# Substitutions in an antibody Fv against a DUF2653 protein

The target was a DUF2653 family protein from the Bacillus subtilis group. Its modelled site spanned strands, loops and helical residues, mixing hydrophobic side chains with charged ones.

Target sequence: MRLLLNEQEVINGICVGTAKRYIEEPENVDVDSVTYSRSEGFTAKASCNGTFGLMELVTQREIEEGIKQFLHDYHCFRPDLIELELKFHKKDGVFAEVSVNE

Starting Fv: VH: EVQLLESGGGLVQPGGSLRLSCAASGFTLSRLSMNWVRQAPGKGLEWVSSISSEDGSTYYADSVKGRFTISRDNSKNTLYLQMNSLRAEDTAVYYCAGGLRTHVLSVWGQGTTVTVSS VL: DIQMTQSPSSLSASVGDRVTITCRSSQRISIRLNWYQQKPGKAPKLLIFVADSLASGVPSRFRGSGSETDFTLTISGLQPEDSATYYCQQFYDYLLTFGGGTKVEIK

The predicted pose of the binder on its target:
Amino acid sequence: MRLLLNEQEVINGICVGTAKRYIEEPENVDVDSVTYSRSEGFTAKASCNGTFGLMELVTQREIEEGIKQFLHDYHCFRPDLIELELKFHKKDGVFAEVSVNE
Amino acid sequence: EVQLLESGGGLVQPGGSLRLSCAASGFTLSRLSMNWVRQAPGKGLEWVSSISSEDGSTYYADSVKGRFTISRDNSKNTLYLQMNSLRAEDTAVYYCAGGLRTHVLSVWGQGTTVTVSS
Amino acid sequence: DIQMTQSPSSLSASVGDRVTITCRSSQRISIRLNWYQQKPGKAPKLLIFVADSLASGVPSRFRGSGSETDFTLTISGLQPEDSATYYCQQFYDYLLTFGGGTKVEIK
Repeated sequence: MRLLLNEQEVINGICVGTAKRYIEEPENVDVDSVTYSRSEGFTAKASCNGTFGLMELVTQREIEEGIKQFLHDYHCFRPDLIELELKFHKKDGVFAEVSVNE
Repeated sequence: EVQLLESGGGLVQPGGSLRLSCAASGFTLSRLSMNWVRQAPGKGLEWVSSISSEDGSTYYADSVKGRFTISRDNSKNTLYLQMNSLRAEDTAVYYCAGGLRTHVLSVWGQGTTVTVSS
Repeated sequence: DIQMTQSPSSLSASVGDRVTITCRSSQRISIRLNWYQQKPGKAPKLLIFVADSLASGVPSRFRGSGSETDFTLTISGLQPEDSATYYCQQFYDYLLTFGGGTKVEIK
């Protein structure tokens, strides 16, 4: 099965993954930006509003883990069956192509 | 309120030992990567040591390696710096500082002063 | 160790001025650089994280930019409370390093 996740769904994955790492609610995670560079790949900048002053760089691996966690928690997919690729289009921003091997 | 409070500083002779403490309140210390950063009188900031939130790995600046030991006690929500074989150049204000695992030092204590003098 | 070289070491400027501080690393560090502000007798305060993002509560007159080896902190419209020493810090390596600092004074 193949899915496309738009920028907001990628951001939702970042929020879920970050919240889980720091035992917060996803609603308390604010994502400043998702960017791409050759040296870092895809990265995000996030802060935890429920925990005073904590900011972090979210790596591509962590973005991908967060998306898998989001898909598991909200759509009942098994993370070990998910293959995904982050991409960027000027018109649509960041998105994820997801293949689920059932 | 999130707060870090250092203690245990004081006057010590060269070759002596001292243990610094950093008590955390308003958050769980083990969720953060914790650091000691020092500042000699009139000088800049110098990183001393860190302990990772991910796996508890410890890291040391070359200037203190083998003499200082960073540790934490999660039951007391407290970070420690054991300083042995102290030298005059270890004289500084010692800050504890914490961030998420990427070492963005978002939270700082007020510092504790260590003076190594004969 | 990754060495961080700040310049200038000190500067004096008037209220309302645009102030530029630079930080150069001895190797490529991507965007993994933070800026701190320290006032006399106080602990450092995070100002900019990950090259260009403002920390919570930091005024928008502060701006970070740069990548790889060359980074800049800019203060647009200097205020009296900005009199402080500013430090860059890399986190590309597990062995963290700070720049030597830049003291900003108000004329």

Nothing was measured: all structures and outcomes here were computed predictions. Binder residues are marked heavy or light and numbered sequentially along each chain. Each step was made on the best design so far, the incumbent, and compared with it.

## Heavy CDR1 and light CDR2

Step 1 combined heavy Arg31Leu + light Ala51Arg. Neither original residue had assignable contacts, because the starting Fv could not be placed reliably on the target. Binding was evaluated for the pair, which was predicted to help, and this design became the incumbent. Heavy Leu31 lay against target Tyr22, Thr51 and Phe52, while light Arg51 found no consistent partner. Leucine plausibly suited that aromatic patch better than a charged arginine, although neither substitution was tested alone.

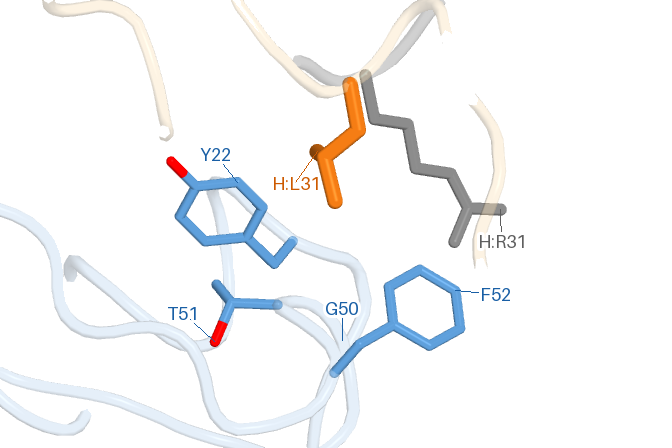
Heavy Arg31Leu, with the old binder laid onto the new pose, showing the old side chain in gray, the new in orange, and target Tyr22, Gly50, Thr51 and Phe52 in blue. Dashes in these pictures mark polar contacts in a single prediction; a bond that most other predictions lack is treated as absent in the text.

Step 2, light Asp52Asn, changed a residue that formed a salt bridge with target Lys45. What it produced was much weaker predicted binding, and the incumbent stayed. The variant had no dependable placement. Asparagine has nearly the shape of aspartate without its charge, which suggested that the charge mattered.

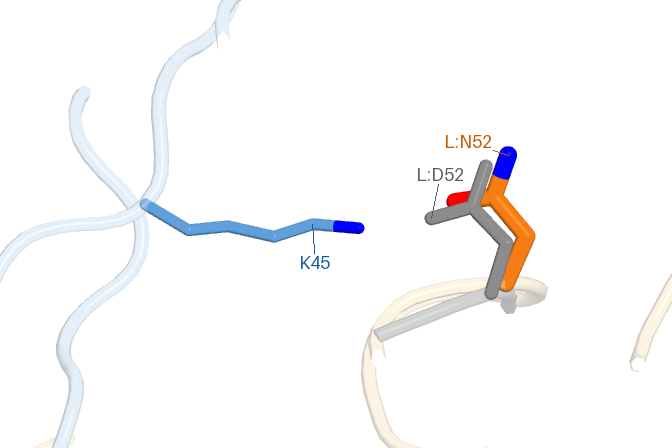
Light Asp52Asn, overlaid on the earlier pose beside target Lys45.

Step 3 was light Leu54Met, where the leucine only grazed target Met55. For this variant, modelled binding was lower, and it was dropped. The methionine made no lasting contact. Heavy Leu31 gained contact with target Ile23, but heavy Arg101 lost its hydrogen bond to the backbone of target Leu57, so a change at the rim may have shifted the fit elsewhere.

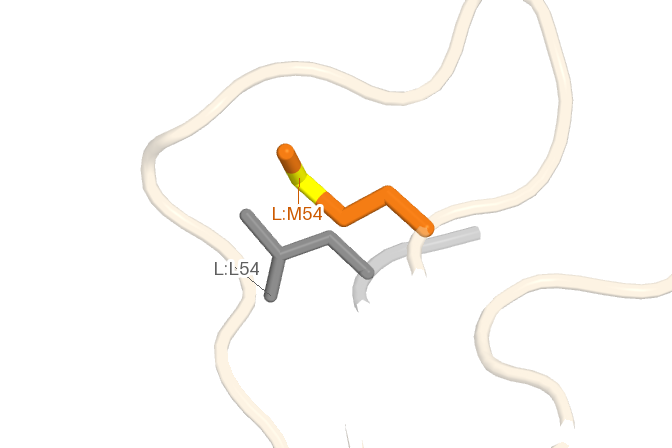
Light Leu54Met, with no target residue near enough to be drawn.

Step 4, light Asp52Ile, again replaced the partner of target Lys45. Carrying it, the modelled complex appeared far less stable than the incumbent, which was retained. No reliable pose emerged, probably because a hydrocarbon side chain could not pair with the lysine's charge.

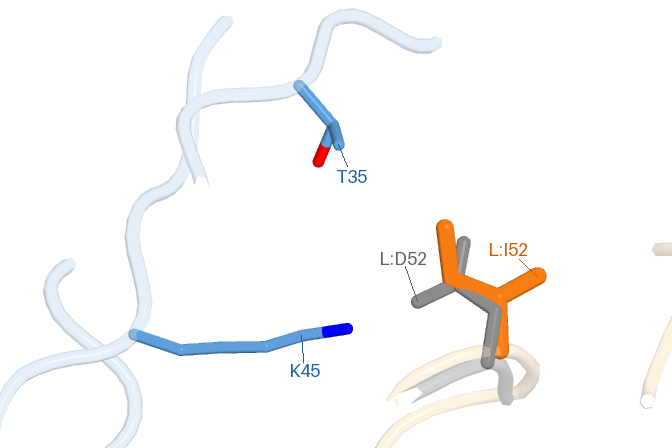
Light Asp52Ile, overlaid on the earlier pose with target Thr35 and Lys45.

Step 5, heavy Leu31Val, altered the residue resting on target Tyr22, Thr51 and Phe52. Its predicted effect on binding was unfavorable, so leucine stayed. The Fv's position became uncertain. Valine, shorter and branched nearer the backbone, may have failed to reach across the patch; hydrophobicity alone seemed insufficient.

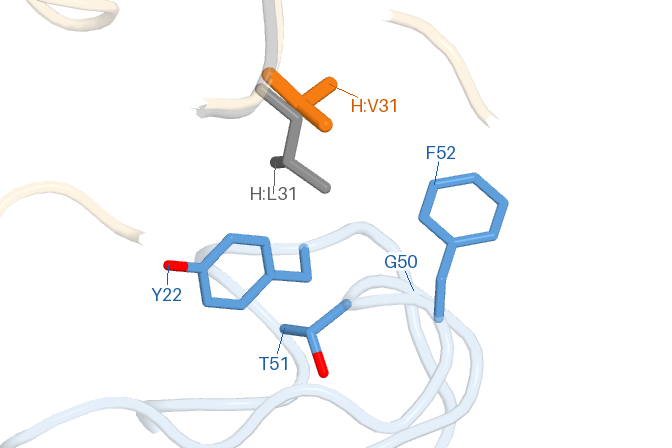
Heavy Leu31Val, overlaid on the earlier pose with target Tyr22, Gly50, Thr51 and Phe52.

Step 6, light Asp52Tyr, put an aromatic ring in place of the aspartate bridged to target Lys45. Binding was evaluated for the substitution, which was predicted to hurt greatly, and it was discarded. The complex had no well-defined arrangement. Amide, aliphatic and aromatic replacements had now fared alike, pointing to the missing negative charge as the common cause.

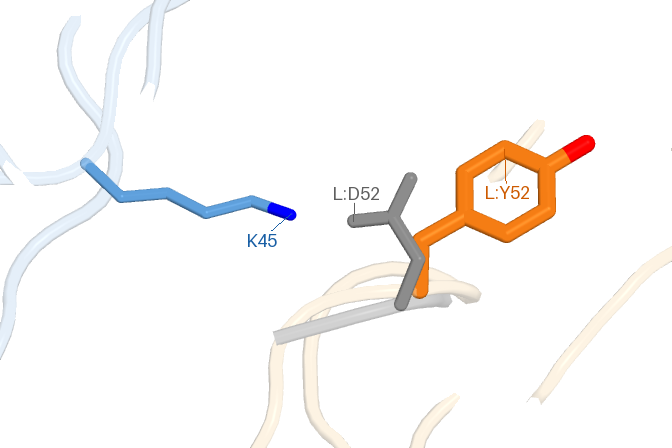
Light Asp52Tyr, overlaid on the earlier pose beside target Lys45.

## Heavy CDR3 and neighboring CDR1

Step 7 combined heavy Leu32Phe + heavy Leu100Val. Heavy Leu32 had touched target Leu54, and heavy Leu100 had nestled among target Thr51, Leu54, Met55 and Glu56. What the pair produced was far weaker computed binding, and neither was kept. No trustworthy pose remained. Enlarging one leucine and shortening the other may have spoiled the fit around target Leu54, but this step could not separate their effects.

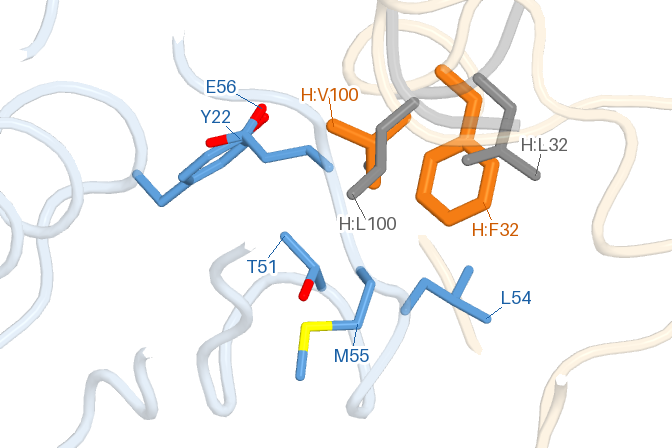
Heavy Leu32Phe + heavy Leu100Val, with target Tyr22, Thr51, Leu54, Met55 and Glu56.

Step 8, heavy Val104Ala, trimmed a residue with no persistent target contact. For this variant, predicted binding was higher, and it became the incumbent. The alanine had no regular partner either, but adjacent heavy His103 now leaned on target Leu57 and hydrogen-bonded to its backbone. The benefit was presumably indirect, with the smaller side chain letting the loop settle against the strand.

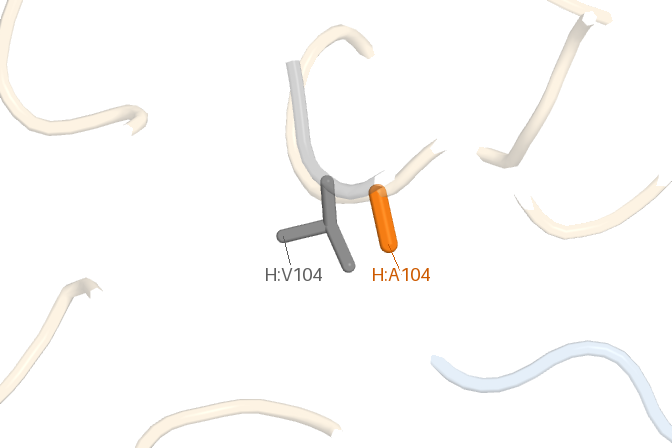
Heavy Val104Ala, with no target residue close enough to be shown.

## The light-chain face

Step 9 combined light Ile31Val + light Ser53Ile. Light Ile31 had brushed target Glu40 and Thr43; light Ser53 had lain against target Lys45 and hydrogen-bonded to it and to target Asp32. Carrying both, the modelled complex appeared much less stable than the incumbent, and they were set aside. Light Val31 still skimmed target Glu40, and light Ile53 touched target Lys45 without the hydrogen bonds. Light Arg32 gained packing against target Glu40, but heavy Leu32, heavy Leu100 and light Phe49 lost hold of target Leu54, Met55 and Lys45, respectively. Removal of the serine hydroxyl was a plausible cause, though it was not isolated.

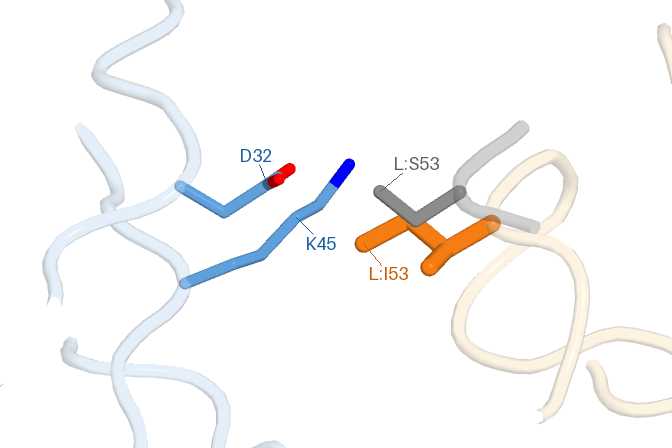
Light Ser53Ile, with target Asp32 and Lys45.

Step 10, light Phe49Glu, replaced a framework ring that contacted target Lys45, Met55 and Glu56. The computed effect was unfavorable, and phenylalanine stayed. The glutamate touched only target Met55, also hydrogen-bonding to its backbone. New hydrogen bonds linked light Ser30 to target Ser37 and Ser39, and light Glu68 to the backbone of target Arg38. Meanwhile, heavy Val2 and Phe27 left target Phe52, and heavy Leu32 left target Leu54. The polar gains apparently did not repay the lost hydrophobic packing.

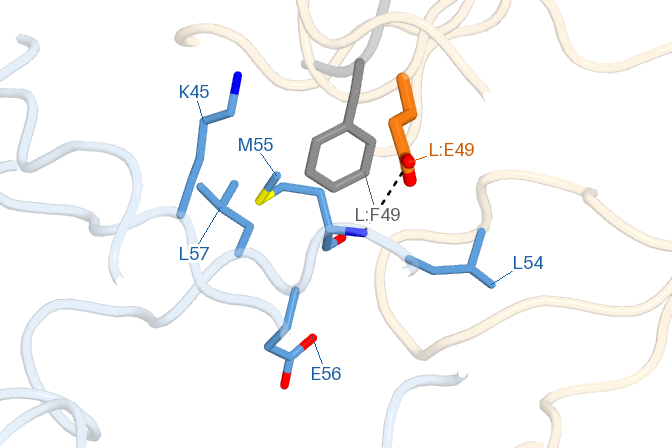
Light Phe49Glu, with target Lys45, Leu54, Met55, Glu56 and Leu57.

Step 11, light Arg32Gln, changed a residue that formed a salt bridge with target Glu40 and rested against target Leu57. Binding was evaluated and predicted to suffer badly, leaving the incumbent in place. The variant could not be positioned with confidence. Shorter and neutral, glutamine could not keep the salt bridge and may also have lost the packing.

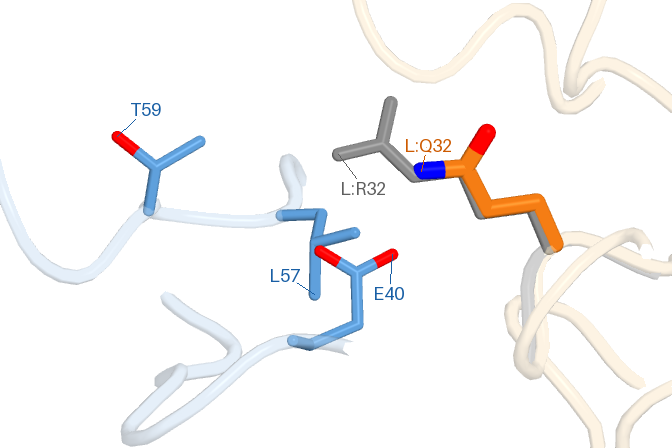
Light Arg32Gln, overlaid on the earlier pose with target Glu40, Leu57 and Thr59.

## Along target Leu54 to Leu57

Step 12 made heavy Leu32Phe alone, at a leucine contacting target Leu54. What it produced was much weaker predicted binding, and it was not kept. The ring met target Phe52 instead. Heavy Leu100 lost target Met55, light Phe49 lost target Lys45, and heavy His103 lost its hydrogen bond to the target Leu57 backbone. The extra bulk probably displaced the Fv. This substitution could have sufficed to explain step 7, leaving the effect of heavy Leu100Val unknown.

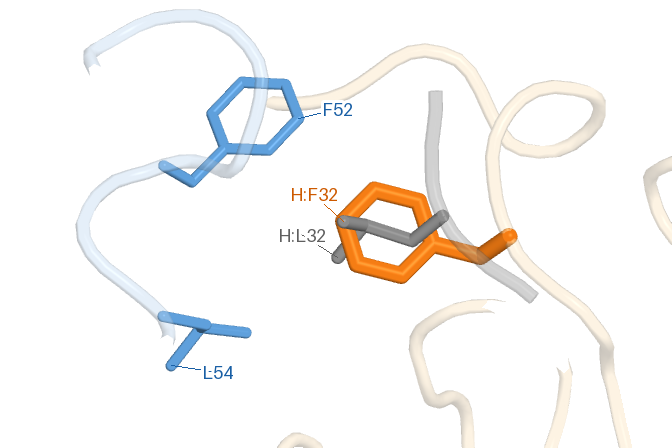
Heavy Leu32Phe, with target Phe52 and Leu54.

Step 13, light Phe49Trp, enlarged the ring lying against target Lys45, Met55 and Glu56. For this variant, modelled binding was far lower, and the incumbent stood. Tryptophan kept those partners and added target Ser47, while heavy Thr102 engaged target Glu56, Leu57 and the Met55 backbone. However, heavy Arg101 and His103 lost their hydrogen bonds to the target Leu57 backbone, and heavy Leu32 lost target Leu54. The larger ring seemed to rearrange heavy CDR3 at a net cost. Together with step 10, this suggested a need for a hydrophobic group of about phenylalanine's size.

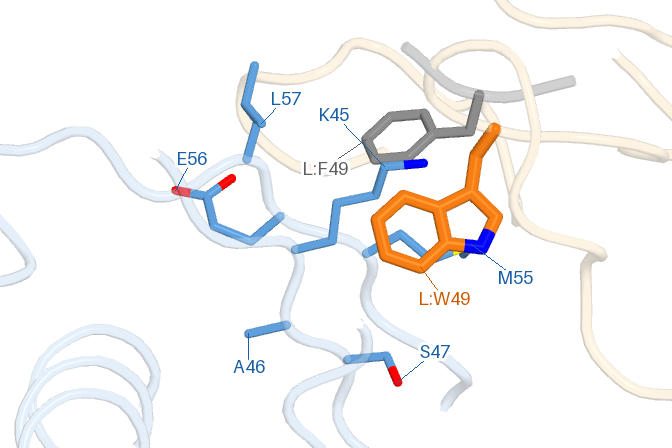
Light Phe49Trp, with target Lys45, Ala46, Ser47, Met55, Glu56 and Leu57.

Step 14, heavy Ser106Gly, removed the side chain of a residue touching target Leu54. Carrying it, the modelled complex appeared more stable than the incumbent, which it replaced. Glycine made only faint contact with target Leu54, but heavy His103 gained target Glu56, and heavy Leu31 renewed the contacts with target Tyr22 and Phe52 seen in step 1. Extra room or backbone freedom may have let both heavy loops seat better.

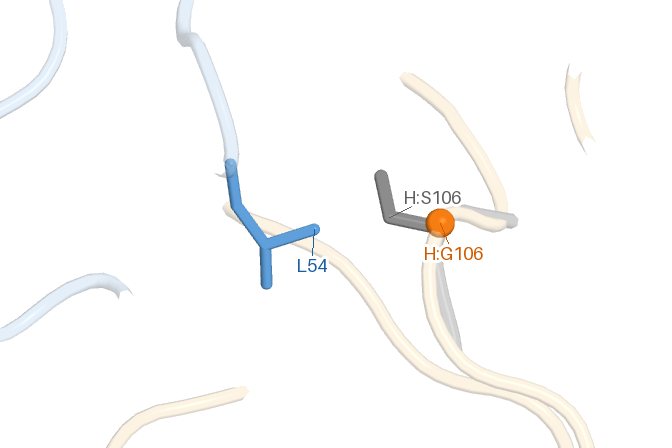
Heavy Ser106Gly, beside target Leu54.

Step 15 combined heavy Arg101Lys + light Val50Trp. Heavy Arg101 had formed salt bridges with target Glu56 and Glu62, hydrogen-bonded to the target Leu57 backbone, and lain against target Arg21 despite their like charges. Light Val50 had touched target Lys45 and Leu57, its backbone hydrogen-bonding to that lysine. The predicted effect was strongly unfavorable, and the pair was dropped. No credible placement was found. Lysine may have been unable to reproduce arginine's spread of polar contacts, or tryptophan may have crowded the strands; their shares could not be separated.

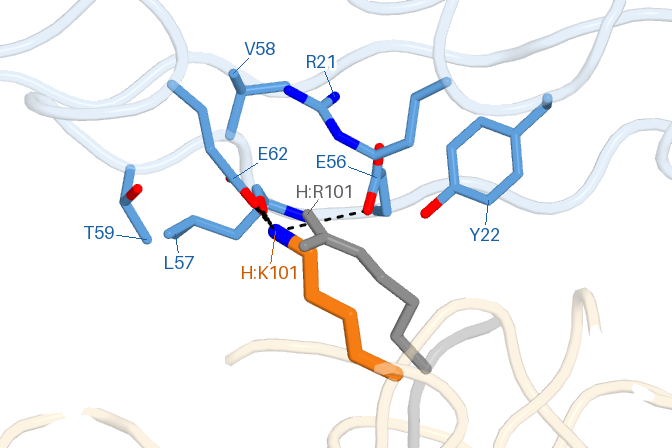
Heavy Arg101Lys, with target Arg21, Tyr22, Glu56, Leu57 and Glu62 among the residues drawn.

## The whole interface

The best design carried heavy Arg31Leu + heavy Val104Ala + heavy Ser106Gly + light Ala51Arg. It was predicted to bind far better than the start, with a confidently modelled interface.

Final Fv: VH: EVQLLESGGGLVQPGGSLRLSCAASGFTLSLLSMNWVRQAPGKGLEWVSSISSEDGSTYYADSVKGRFTISRDNSKNTLYLQMNSLRAEDTAVYYCAGGLRTHALGVWGQGTTVTVSS VL: DIQMTQSPSSLSASVGDRVTITCRSSQRISIRLNWYQQKPGKAPKLLIFVRDSLASGVPSRFRGSGSETDFTLTISGLQPEDSATYYCQQFYDYLLTFGGGTKVEIK

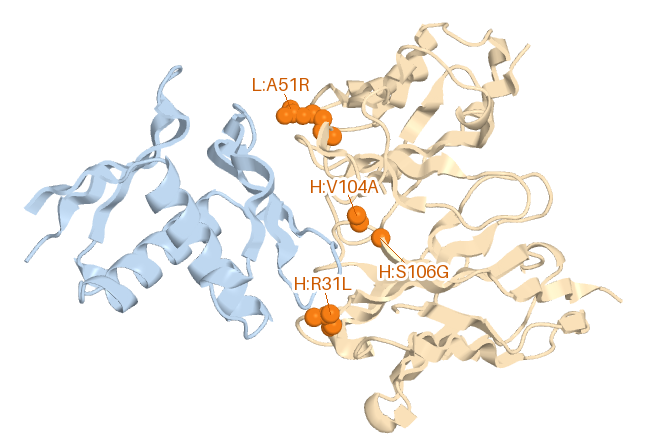
The final complex, with the target pale blue, the binder pale orange, and side chains differing from the start as orange spheres.

The predictions favored hydrophobic side chains of matching size over target Tyr22, Phe52 and Leu54. Leucine was preferred at heavy 31 and 32. Heavy Val2, Phe27, Leu100 and Val107 completed that cover, though none was varied alone. In heavy CDR3, Arg101 paired with target Glu56 and Glu62 and, with His103, held the target Leu57 backbone. Small residues at heavy 104 and 106 were favored, apparently because they helped other residues fit.

On the light chain, the predictions favored complementary charges: an acid at position 52 for target Lys45, and arginine at position 32 for target Glu40. They also favored phenylalanine at light 49 and, less certainly, a compact valine at light 50 and a hydrogen-bonding serine at light 53. They argued against neutralizing those salt bridges, shortening heavy Leu31, making light 49 acidic, or adding bulk at heavy 32 or light 49, even where a larger ring found new contacts.